Side-chain swaps in a minibinder against a bacterial CHP02436-containing protein

The target is a bacterial CHP02436-containing protein with the sequence: MNEQEFKDRTKKLALRVIRLVGKLPNNYIAEVIGKQLLRSATSVGANYRAACRGKSTADLIAKLGIVLEEADECLYWMEILIEAELVAAEKLKSLMSETNEIVAMIVASIKTLRTKTKPQPKI

The starting minibinder has the sequence: SVDEEEEPERRERFHRRAGRRIYGFVKDLLRQAVATGALGDPTLLRILAALLKRRRLRRYALRAMELVAKEVRAAQ

The predicted pose of the binder on its target:
């Protein structure tokens, strides 16, 4: 995965979530969940950009772990929106699919970075 | 060779961060429900039930519930 491509995808995720939150019903439950979802979604891209400025492989892995946690949290709040019947599942299908892809790419990146940093046994 | 030695610490760090989010979320939700007289709202109860199903995060939700209950009692 290309660094610029991932920056663009995580920014787009945040913008899609901003639009979703703006369309939520006007009630206190939707407001509280929307605040949490908006925070986590905007944090995915922000933390990715911080990871890109990391100084070591270990620092990059740690910061990508934070990005992964924020992306998982986005999925969690979207699940809560569906379970609370505040958004129909079909309306979130595409956004959740993109978020799942972002999660998968972060997991793959971490696994790749860990294999590059492992000491090799001597024969 | 496995990368499993870091998994428990990563999972625990995730639960601490998620726990702070759950605590704040439940606190804000209940305070607003008290302010609007909506503590019996079925949607609120459904959300609380869903949160309490998560054993590792349950304590943070319960802690927030206890805080707000104490606030309500103090205001009576």
């Amino acid at each position: 995965m290309n660094e610029q491509e991932f920056k663009d995808r995580t920014k787009k995720l945040a913008l899609r979530v901003i639009r979703l939150v703006g369309k939520l019903p006007n009630n206190y439950i939707a407001e509280v969940i929307g605040k949490q979802l908006l925070r986590s979604a905007t944090s995915v891209g922000a933390n990715y950009r911080a990871a890109c400025r990391g100084k070591s492989t270990a620092d990059l892995i740690a910061k990508l772990g934070i990005v992964l946690e924020e992306a998982d949290e986005c999925l969690y709040w979207m699940e809560i929106l569906i379970e609370a019947e505040l958004v129909a599942a079909e309306k979130l299908k595409s956004l959740m699919s993109e978020t799942n892809e972002i999660v998968a790419m972060i997991v793959a990146s971490i696994k790749t970075l860990r294999t590059k940093t492992k000491p090799q046994p001597k024969i | 060779s496995v990368d499993e030695e870091e998994e428990p610490e990563r999972r625990e760090r995730f639960h601490r961060r998620a726990g702070r989010r759950i605590y704040g979320f439940v606190k804000d939700l209940l305070r607003q429900a008290v302010a609007t007289g909506a503590l019996g709202d079925p949607t609120l109860l459904r959300i609380l039930a869903a949160l309490l199903k998560r054993r590792r995060l349950r304590r943070y939700a319960l802690r927030a519930m206890e805080l707000v209950a104490k606030e309500v009692r103090a205001a009576q």

Every structure and binding outcome described here is a computed prediction, and none comes from an experiment.

The first design swaps Arg56 to Lys in the binder's third helix, and predicted binding is essentially unchanged. Both side chains are positively charged, and with neither does the binder find a well-defined position on the target. The starting sequence remains the baseline, the best design so far, on which each new swap is made.

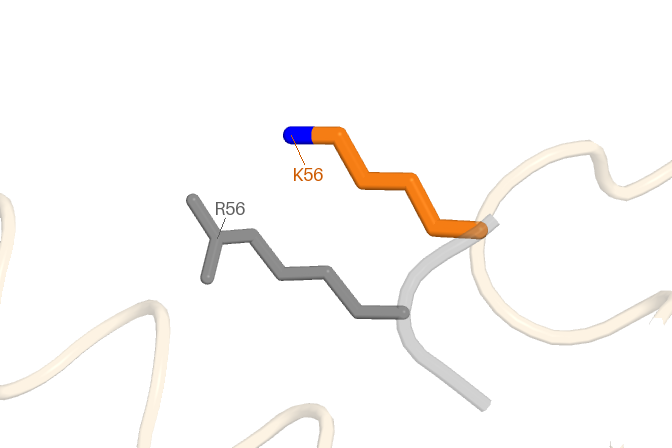
Arg56 to Lys, with the old side chain gray and the new one orange; target residues, blue in close-ups, are too distant to appear here. Only one of the repeated predictions is pictured each time, with dashes for its possible hydrogen bonds; the text counts only contacts that most of the models share.

Swapping Ala38 to Arg in a binder loop and Leu44 to Pro in the second helix is expected to hurt. Proline tends to disrupt helices, which may contribute, but there is no reliable complex in which to check either swap.

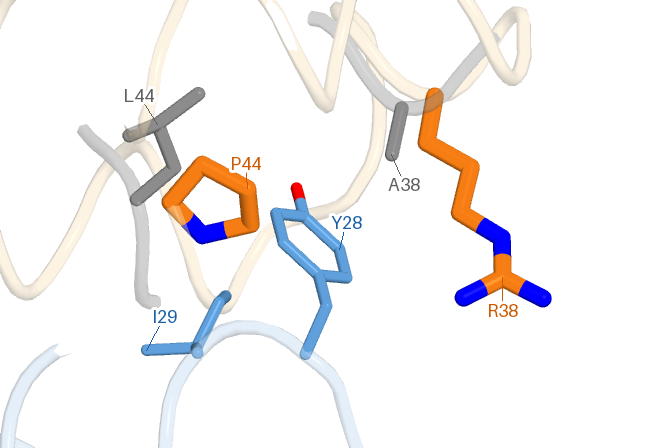
Leu44 to Pro and Ala38 to Arg, with target Tyr28 and Ile29.

Near the binder's N-terminus, Asp3 to Ser has a neutral predicted effect. Removing this loop's side-chain charge at position 3 leaves the binder's placement as uncertain as before.

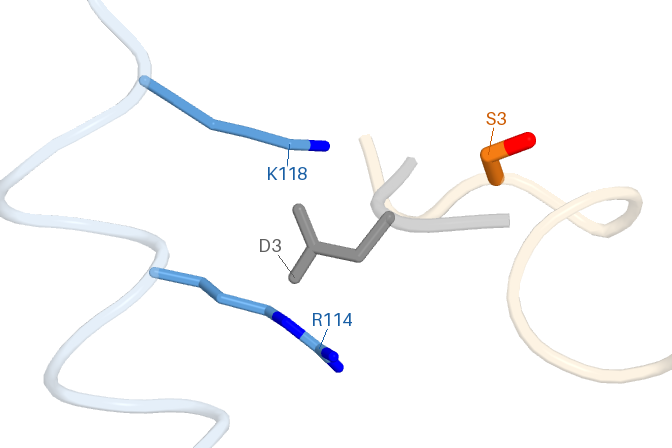
Asp3 to Ser, with target Arg114 and Lys118.

A design with three loop swaps, Glu6 to Asp, Asp41 to Met and Arg54 to Met, is predicted to bind more weakly. Two charged side chains become hydrophobic, but the binder still has no dependable contacts that could explain the result.

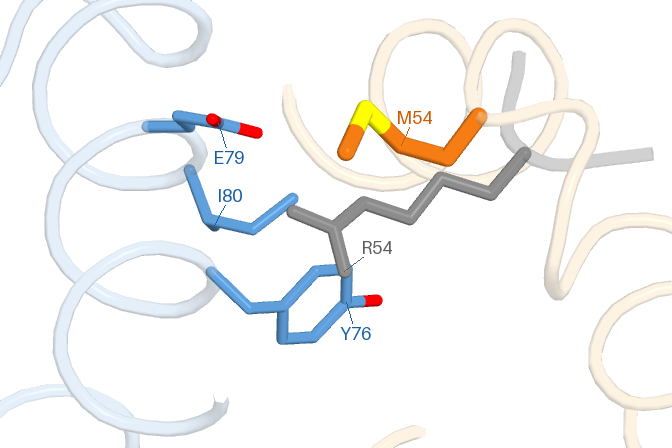
Arg54 to Met, overlaid near target Tyr76, Glu79 and Ile80.

Thr36 to Arg, at the end of the binder's first helix, is computed to be favorable. The binder now takes a defined position, with Arg36 lying against target Tyr28. Arginine's long chain and flat guanidinium group can cover an aromatic ring that threonine may be too short to reach, which plausibly anchors this end of the helix. This design becomes the baseline.

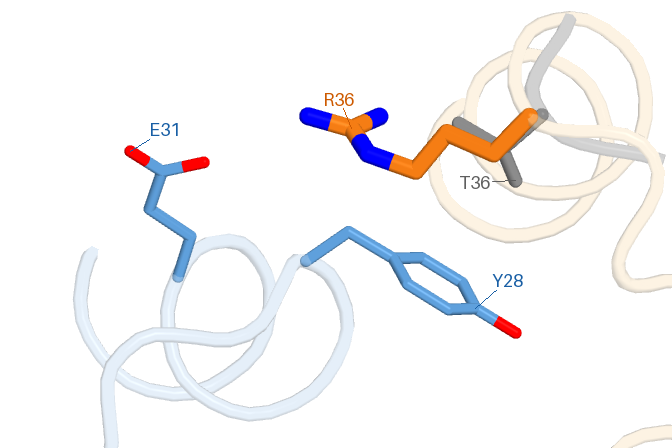
Thr36 to Arg, with target Tyr28 and Glu31.

Earlier in the same helix, His15 to Val makes no appreciable difference to predicted binding. Neither side chain keeps in contact with the target, so there is little to gain or lose, and His15 stays.

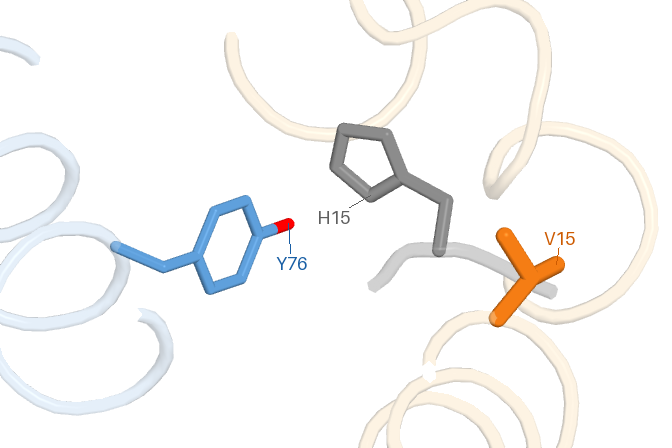
His15 to Val, with target Tyr76.

With Ala33 to Leu in the first helix and Ile47 to Arg in the second, the design is predicted to bind far worse, and its placement becomes uncertain. In the baseline, Ala33 sits against target Tyr28, and Ile47 against target Ile29 and Ala84. Leucine may crowd the ring, while arginine would bring a charge into a nonpolar patch. Either could account for the loss.

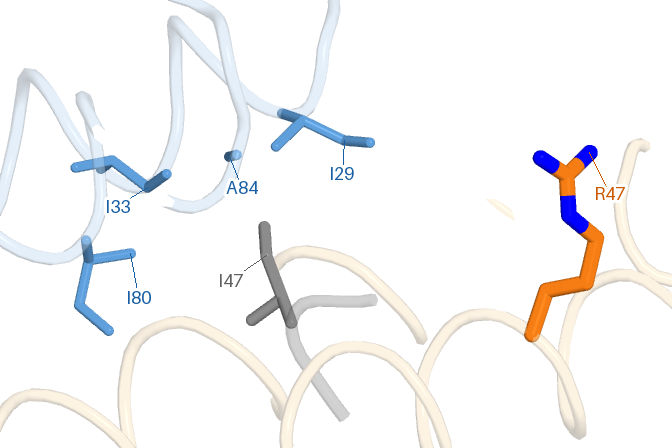
Ile47 to Arg, overlaid near target Ile29, Ile33, Ile80 and Ala84.

The next design combines Arg11 to Thr, Phe25 to Tyr and Leu44 to Tyr, and the predicted effect is strongly negative. No well-defined complex remains. Arg11 has no lasting target contact in the baseline and Leu44 only grazes the surface, whereas Phe25, in the first helix, nestles among target Val32, Ile33 and Trp77. A hydroxyl group is costly to bury in such a site, making Tyr25 a reasonable but unproven suspect.

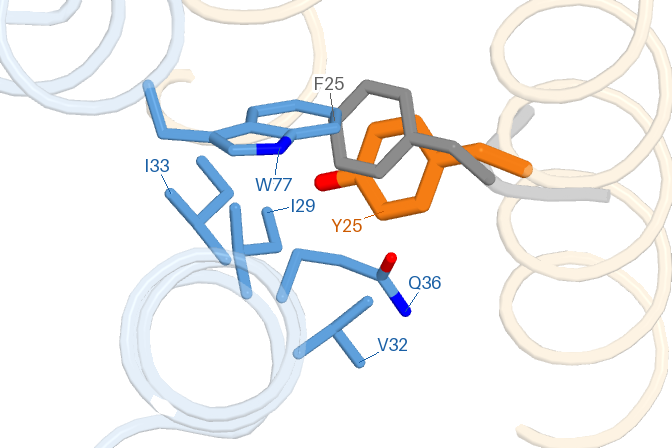
Phe25 to Tyr, with target Val32, Ile33, Gln36 and Trp77.

Arg10 to Glu and Asp28 to Glu, both in the first helix, give a design that is predicted to bind more tightly. Position 10 stays out of steady contact, position 28 rests on target Val32 before and after, and binder Leu57 gains a contact with target Tyr76. Glutamate suits a helix better than aspartate and reaches farther, but the contacts do not show which swap matters. Both enter the baseline.

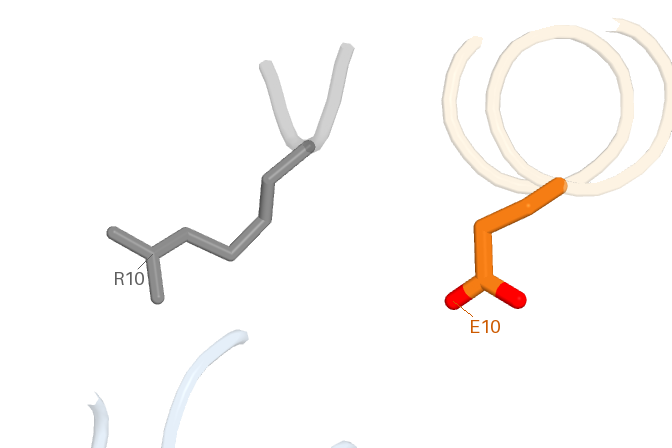
Arg10 to Glu in overlay, with no target residue near enough to draw.

Swapping Pro8 to Glu in the first helix and Arg54 to Ser in the loop after the second leaves predicted binding about level. Position 8 does not engage the target in either form. Ser54 gives up the arginine's salt bridge to target Glu79, which suggests that this bridge is worth little, as is common for ion pairs exposed to water. Neither swap is kept.

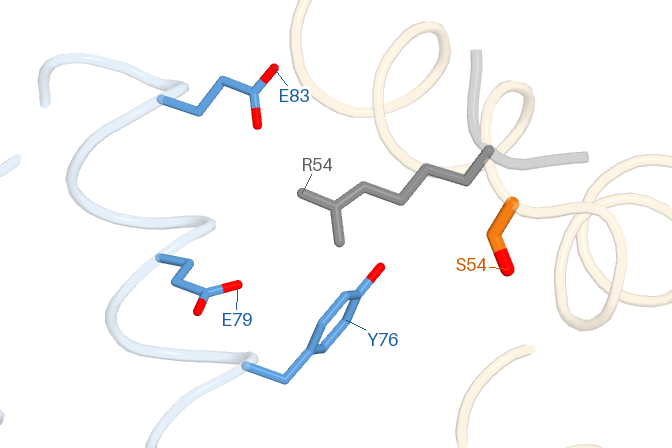
Arg54 to Ser, with target Tyr76, Glu79 and Glu83.

Phe25 to Tyr together with Leu29 to Asn is computed to be highly unfavorable, and the binder loses its defined position. These residues lie one helical turn apart, and Leu29 extends the hydrophobic surface of Phe25 across target Tyr28, Ile29 and Val32. Both swaps add polar groups where the target offers mostly carbon, probably weakening the center of the interface.

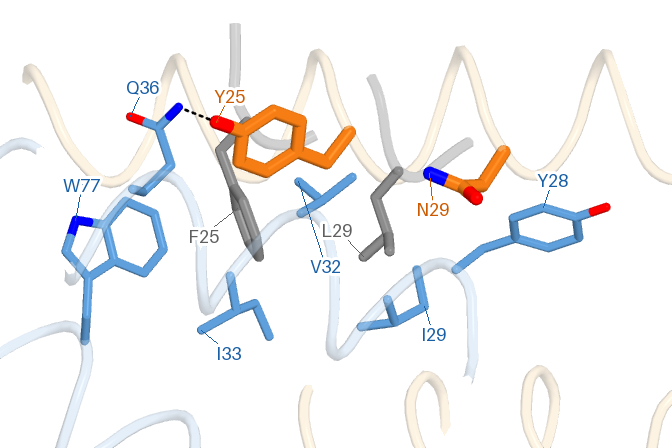
Phe25 to Tyr and Leu29 to Asn, with target Tyr28, Ile29, Val32, Ile33 and Trp77.

In the binder's N-terminal loop, Glu5 to Asp is expected neither to help nor to hurt. The side chain shortens but keeps its charge, and both versions only brush target Arg114. The baseline stands.

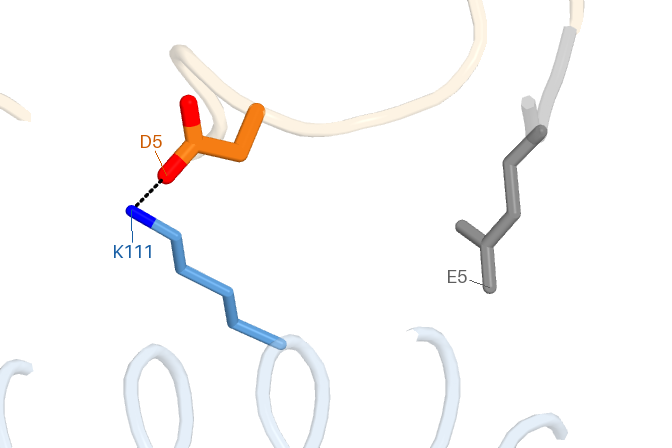
Glu5 to Asp, overlaid near target Lys111.

A design carrying the loop swaps Glu5 to Met, Asp41 to Tyr and Arg54 to Lys is predicted to bind much more weakly. Met5 has no stable target contact, and Lys54 preserves the salt bridge to target Glu79. Position 41 trades a hydrogen bond to target Tyr28 for packing against target Ile29. That lost bond is a possible cause, though it is not tested alone, and a new salt bridge from binder Arg13 to target Glu69 does not rescue the design.

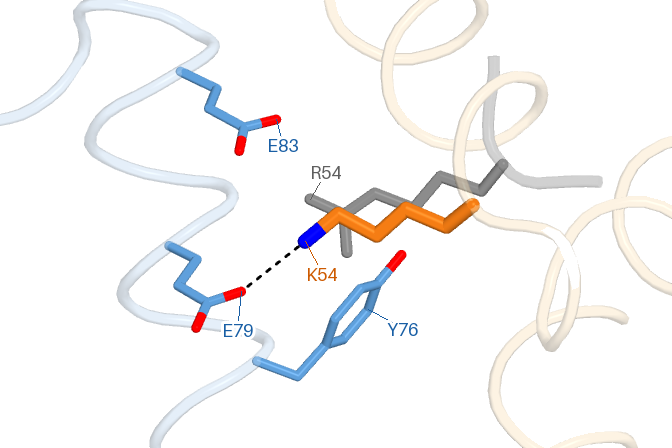
Arg54 to Lys, with target Tyr76, Glu79 and Glu83.

For Arg21 to Tyr with Arg36 to Trp, both in the first helix, the predicted effect is sharply negative, and the complex is no longer well defined. Although close to the like charge of target Arg39, Arg21 forms salt bridges with target Glu70 and Glu73, which tyrosine cannot do. Tryptophan may also fit against target Tyr28 less easily than the flexible Arg36. The two contributions cannot be separated.

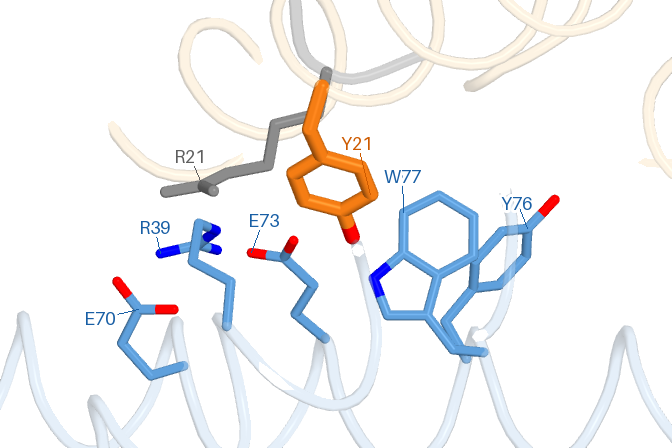
Arg21 to Tyr, with target Arg39, Glu70, Glu73, Tyr76 and Trp77.

Leu51 to Val, in the second helix, is expected to help. Leucine skims target Tyr76 and Ile80, while valine skims only Tyr76. Elsewhere, binder Arg46 loses its packing against target Glu85, and binder Leu57 comes away from target Tyr76. These contacts do not explain the improvement. Val51 is carried forward.

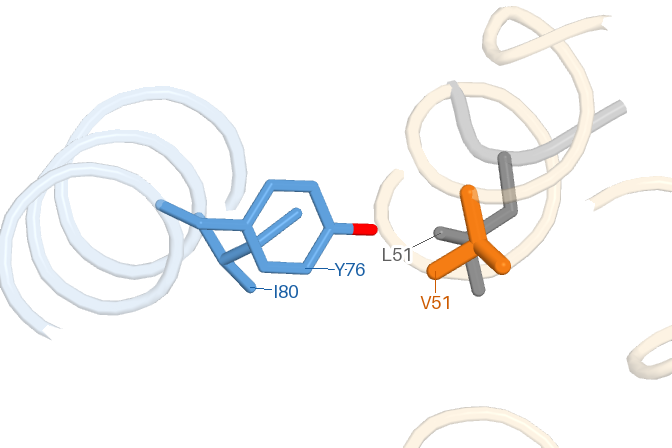
Leu51 to Val, with target Tyr76 and Ile80.

Combining Phe25 to Tyr, Ala38 to Asp and Arg54 to Glu yields a design predicted to bind far worse. Tyr25 keeps its contact with target Trp77 but exchanges Val32 and Ile33 for the polar Gln36, as though the hydroxyl were drawing the ring out of the hydrophobic site. Position 38 still only grazes target Tyr28, and Glu54 loses the arginine's packing against target Tyr76. New contacts from binder Thr43 and Arg46 do not offset the combined loss.

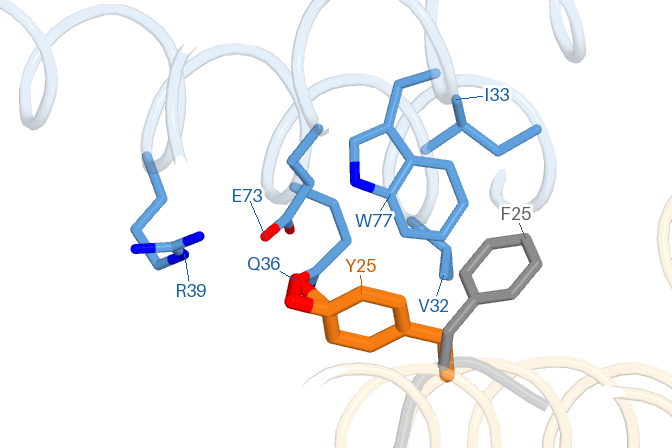
Phe25 to Tyr, with target Val32, Ile33, Gln36, Glu73 and Trp77.

Asp3 to Trp, Arg17 to Asn and Phe25 to Asp are together computed to be very unfavorable. Trp3 loses a glancing contact with target Lys118, and in the first helix Asn17 reduces a salt bridge with target Glu69 to a hydrogen bond. Asp25 hydrogen-bonds to target Gln36 and still meets Trp77, but it leaves Val32 and Ile33 and sets a negative charge beside target Glu73. Lost hydrophobic burial and poorer charge pairing probably both contribute.

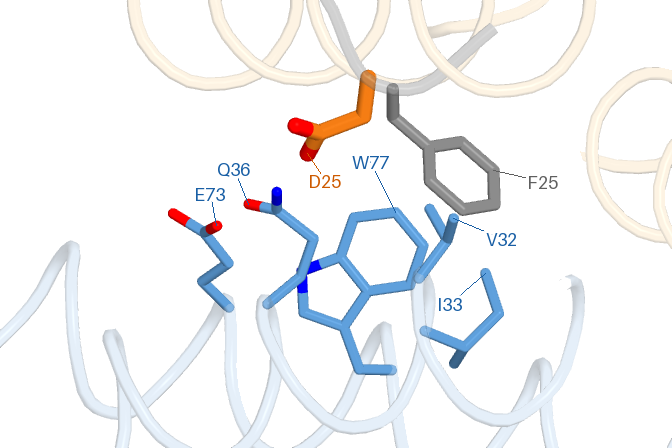
Phe25 to Asp, with target Val32, Ile33, Gln36, Glu73 and Trp77.

With Glu5 to Ala in the N-terminal loop and Ala18 to Phe in the first helix, the design is predicted to bind better. Neither position holds a steady contact in the baseline. Now Ala5 tucks against target Val107 and Ile110, its backbone hydrogen-bonding to target Arg114, while Phe18 reaches target Glu73 and Tyr76. Binder Val2 also settles on target Leu68 and Asp72, although binder Glu6 comes near the like charge of target Glu69. The smaller side chain seems to let the loop approach, and the larger one to fill a gap. Both swaps join the baseline.

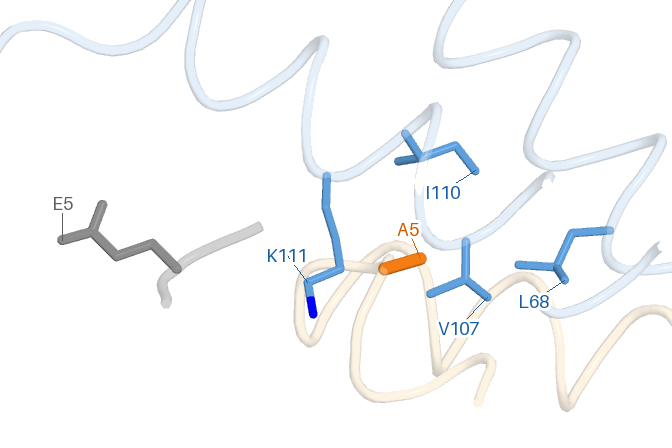
Glu5 to Ala, overlaid near target Leu68, Val107, Ile110 and Lys111.

Swapping Glu6 to Thr, Glu7 to Thr and Ile47 to Val has a positive predicted effect. Thr6 removes the charge beside target Glu69, while Thr7 gives up a salt bridge to target Lys118. Val47 keeps its contact with target Ile80 but lets go of Ile29, Ile33 and Ala84. Elsewhere, binder Glu4 meets target Lys111, binder Glu28 pairs with target Lys35, and binder Arg46 rests on target Ala84, as binder Val2 leaves target Asp72. Relief of charge repulsion is a plausible explanation, but the credit belongs to the three swaps jointly, and all are kept.

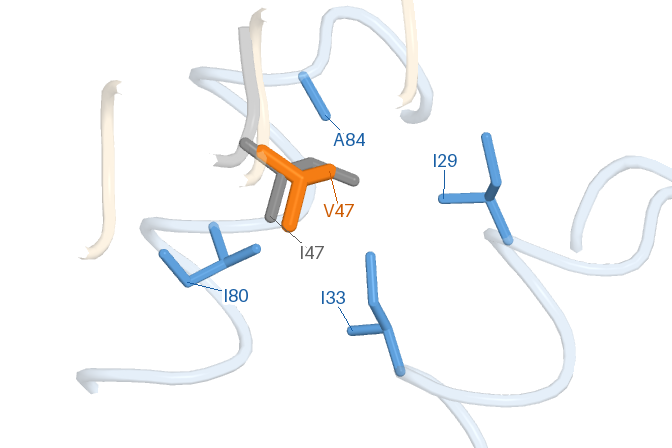
Ile47 to Val, with target Ile29, Ile33, Ile80 and Ala84.

This design is the best of the series and is predicted to bind far more tightly than the start, through a well-defined interface. It carries Ala5, Thr6, Thr7, Glu10, Phe18, Glu28, Arg36, Val47 and Val51, and its sequence is: SVDEATTPEERERFHRRFGRRIYGFVKELLRQAVARGALGDPTLLRVLAAVLKRRRLRRYALRAMELVAKEVRAAQ

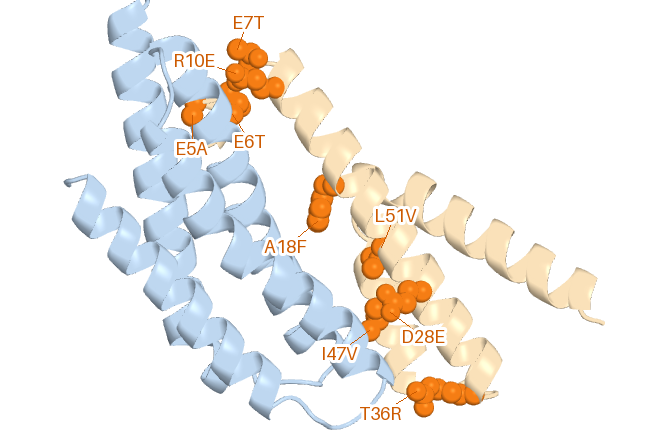
The final complex, with the target pale blue, the binder pale orange and side chains that differ from the start shown as orange spheres.

Against this target, the predictions favor a first helix that presents a nonpolar face. Binder Phe25 and Leu29 cover the patch formed by target Tyr28, Ile29, Val32, Ile33 and Trp77, and binder Phe18 and Ile22 extend the contact to target Tyr76. At the end of the helix, a small Ala33 and a long Arg36 meet target Tyr28, with the arginine supported by a swap made alone. In the second helix, modest hydrophobic side chains suit positions 47 and 51, and valine at 51 is likewise favored on its own.

Around this core, the predictions favor complementary charges. Binder Arg17, Arg21, Arg46 and Lys53 pair with target Glu69, Glu73, Glu85 and Glu83, respectively, while binder Glu4, Glu10 and Glu28 pair with target Lys111, Arg114 and Lys35. The binder's N-terminal loop fares best with a small residue at position 5 and uncharged ones at 6 and 7.

The swaps to avoid are inferred from designs with several changes, so each is less certain individually. They include a polar group at binder position 29, added bulk at 33, proline at 44, a charge at 47, and loss of Arg17, Arg21 or Asp41. The most consistent warning concerns Phe25: every design that replaces it, even with tyrosine, is predicted to bind far more weakly.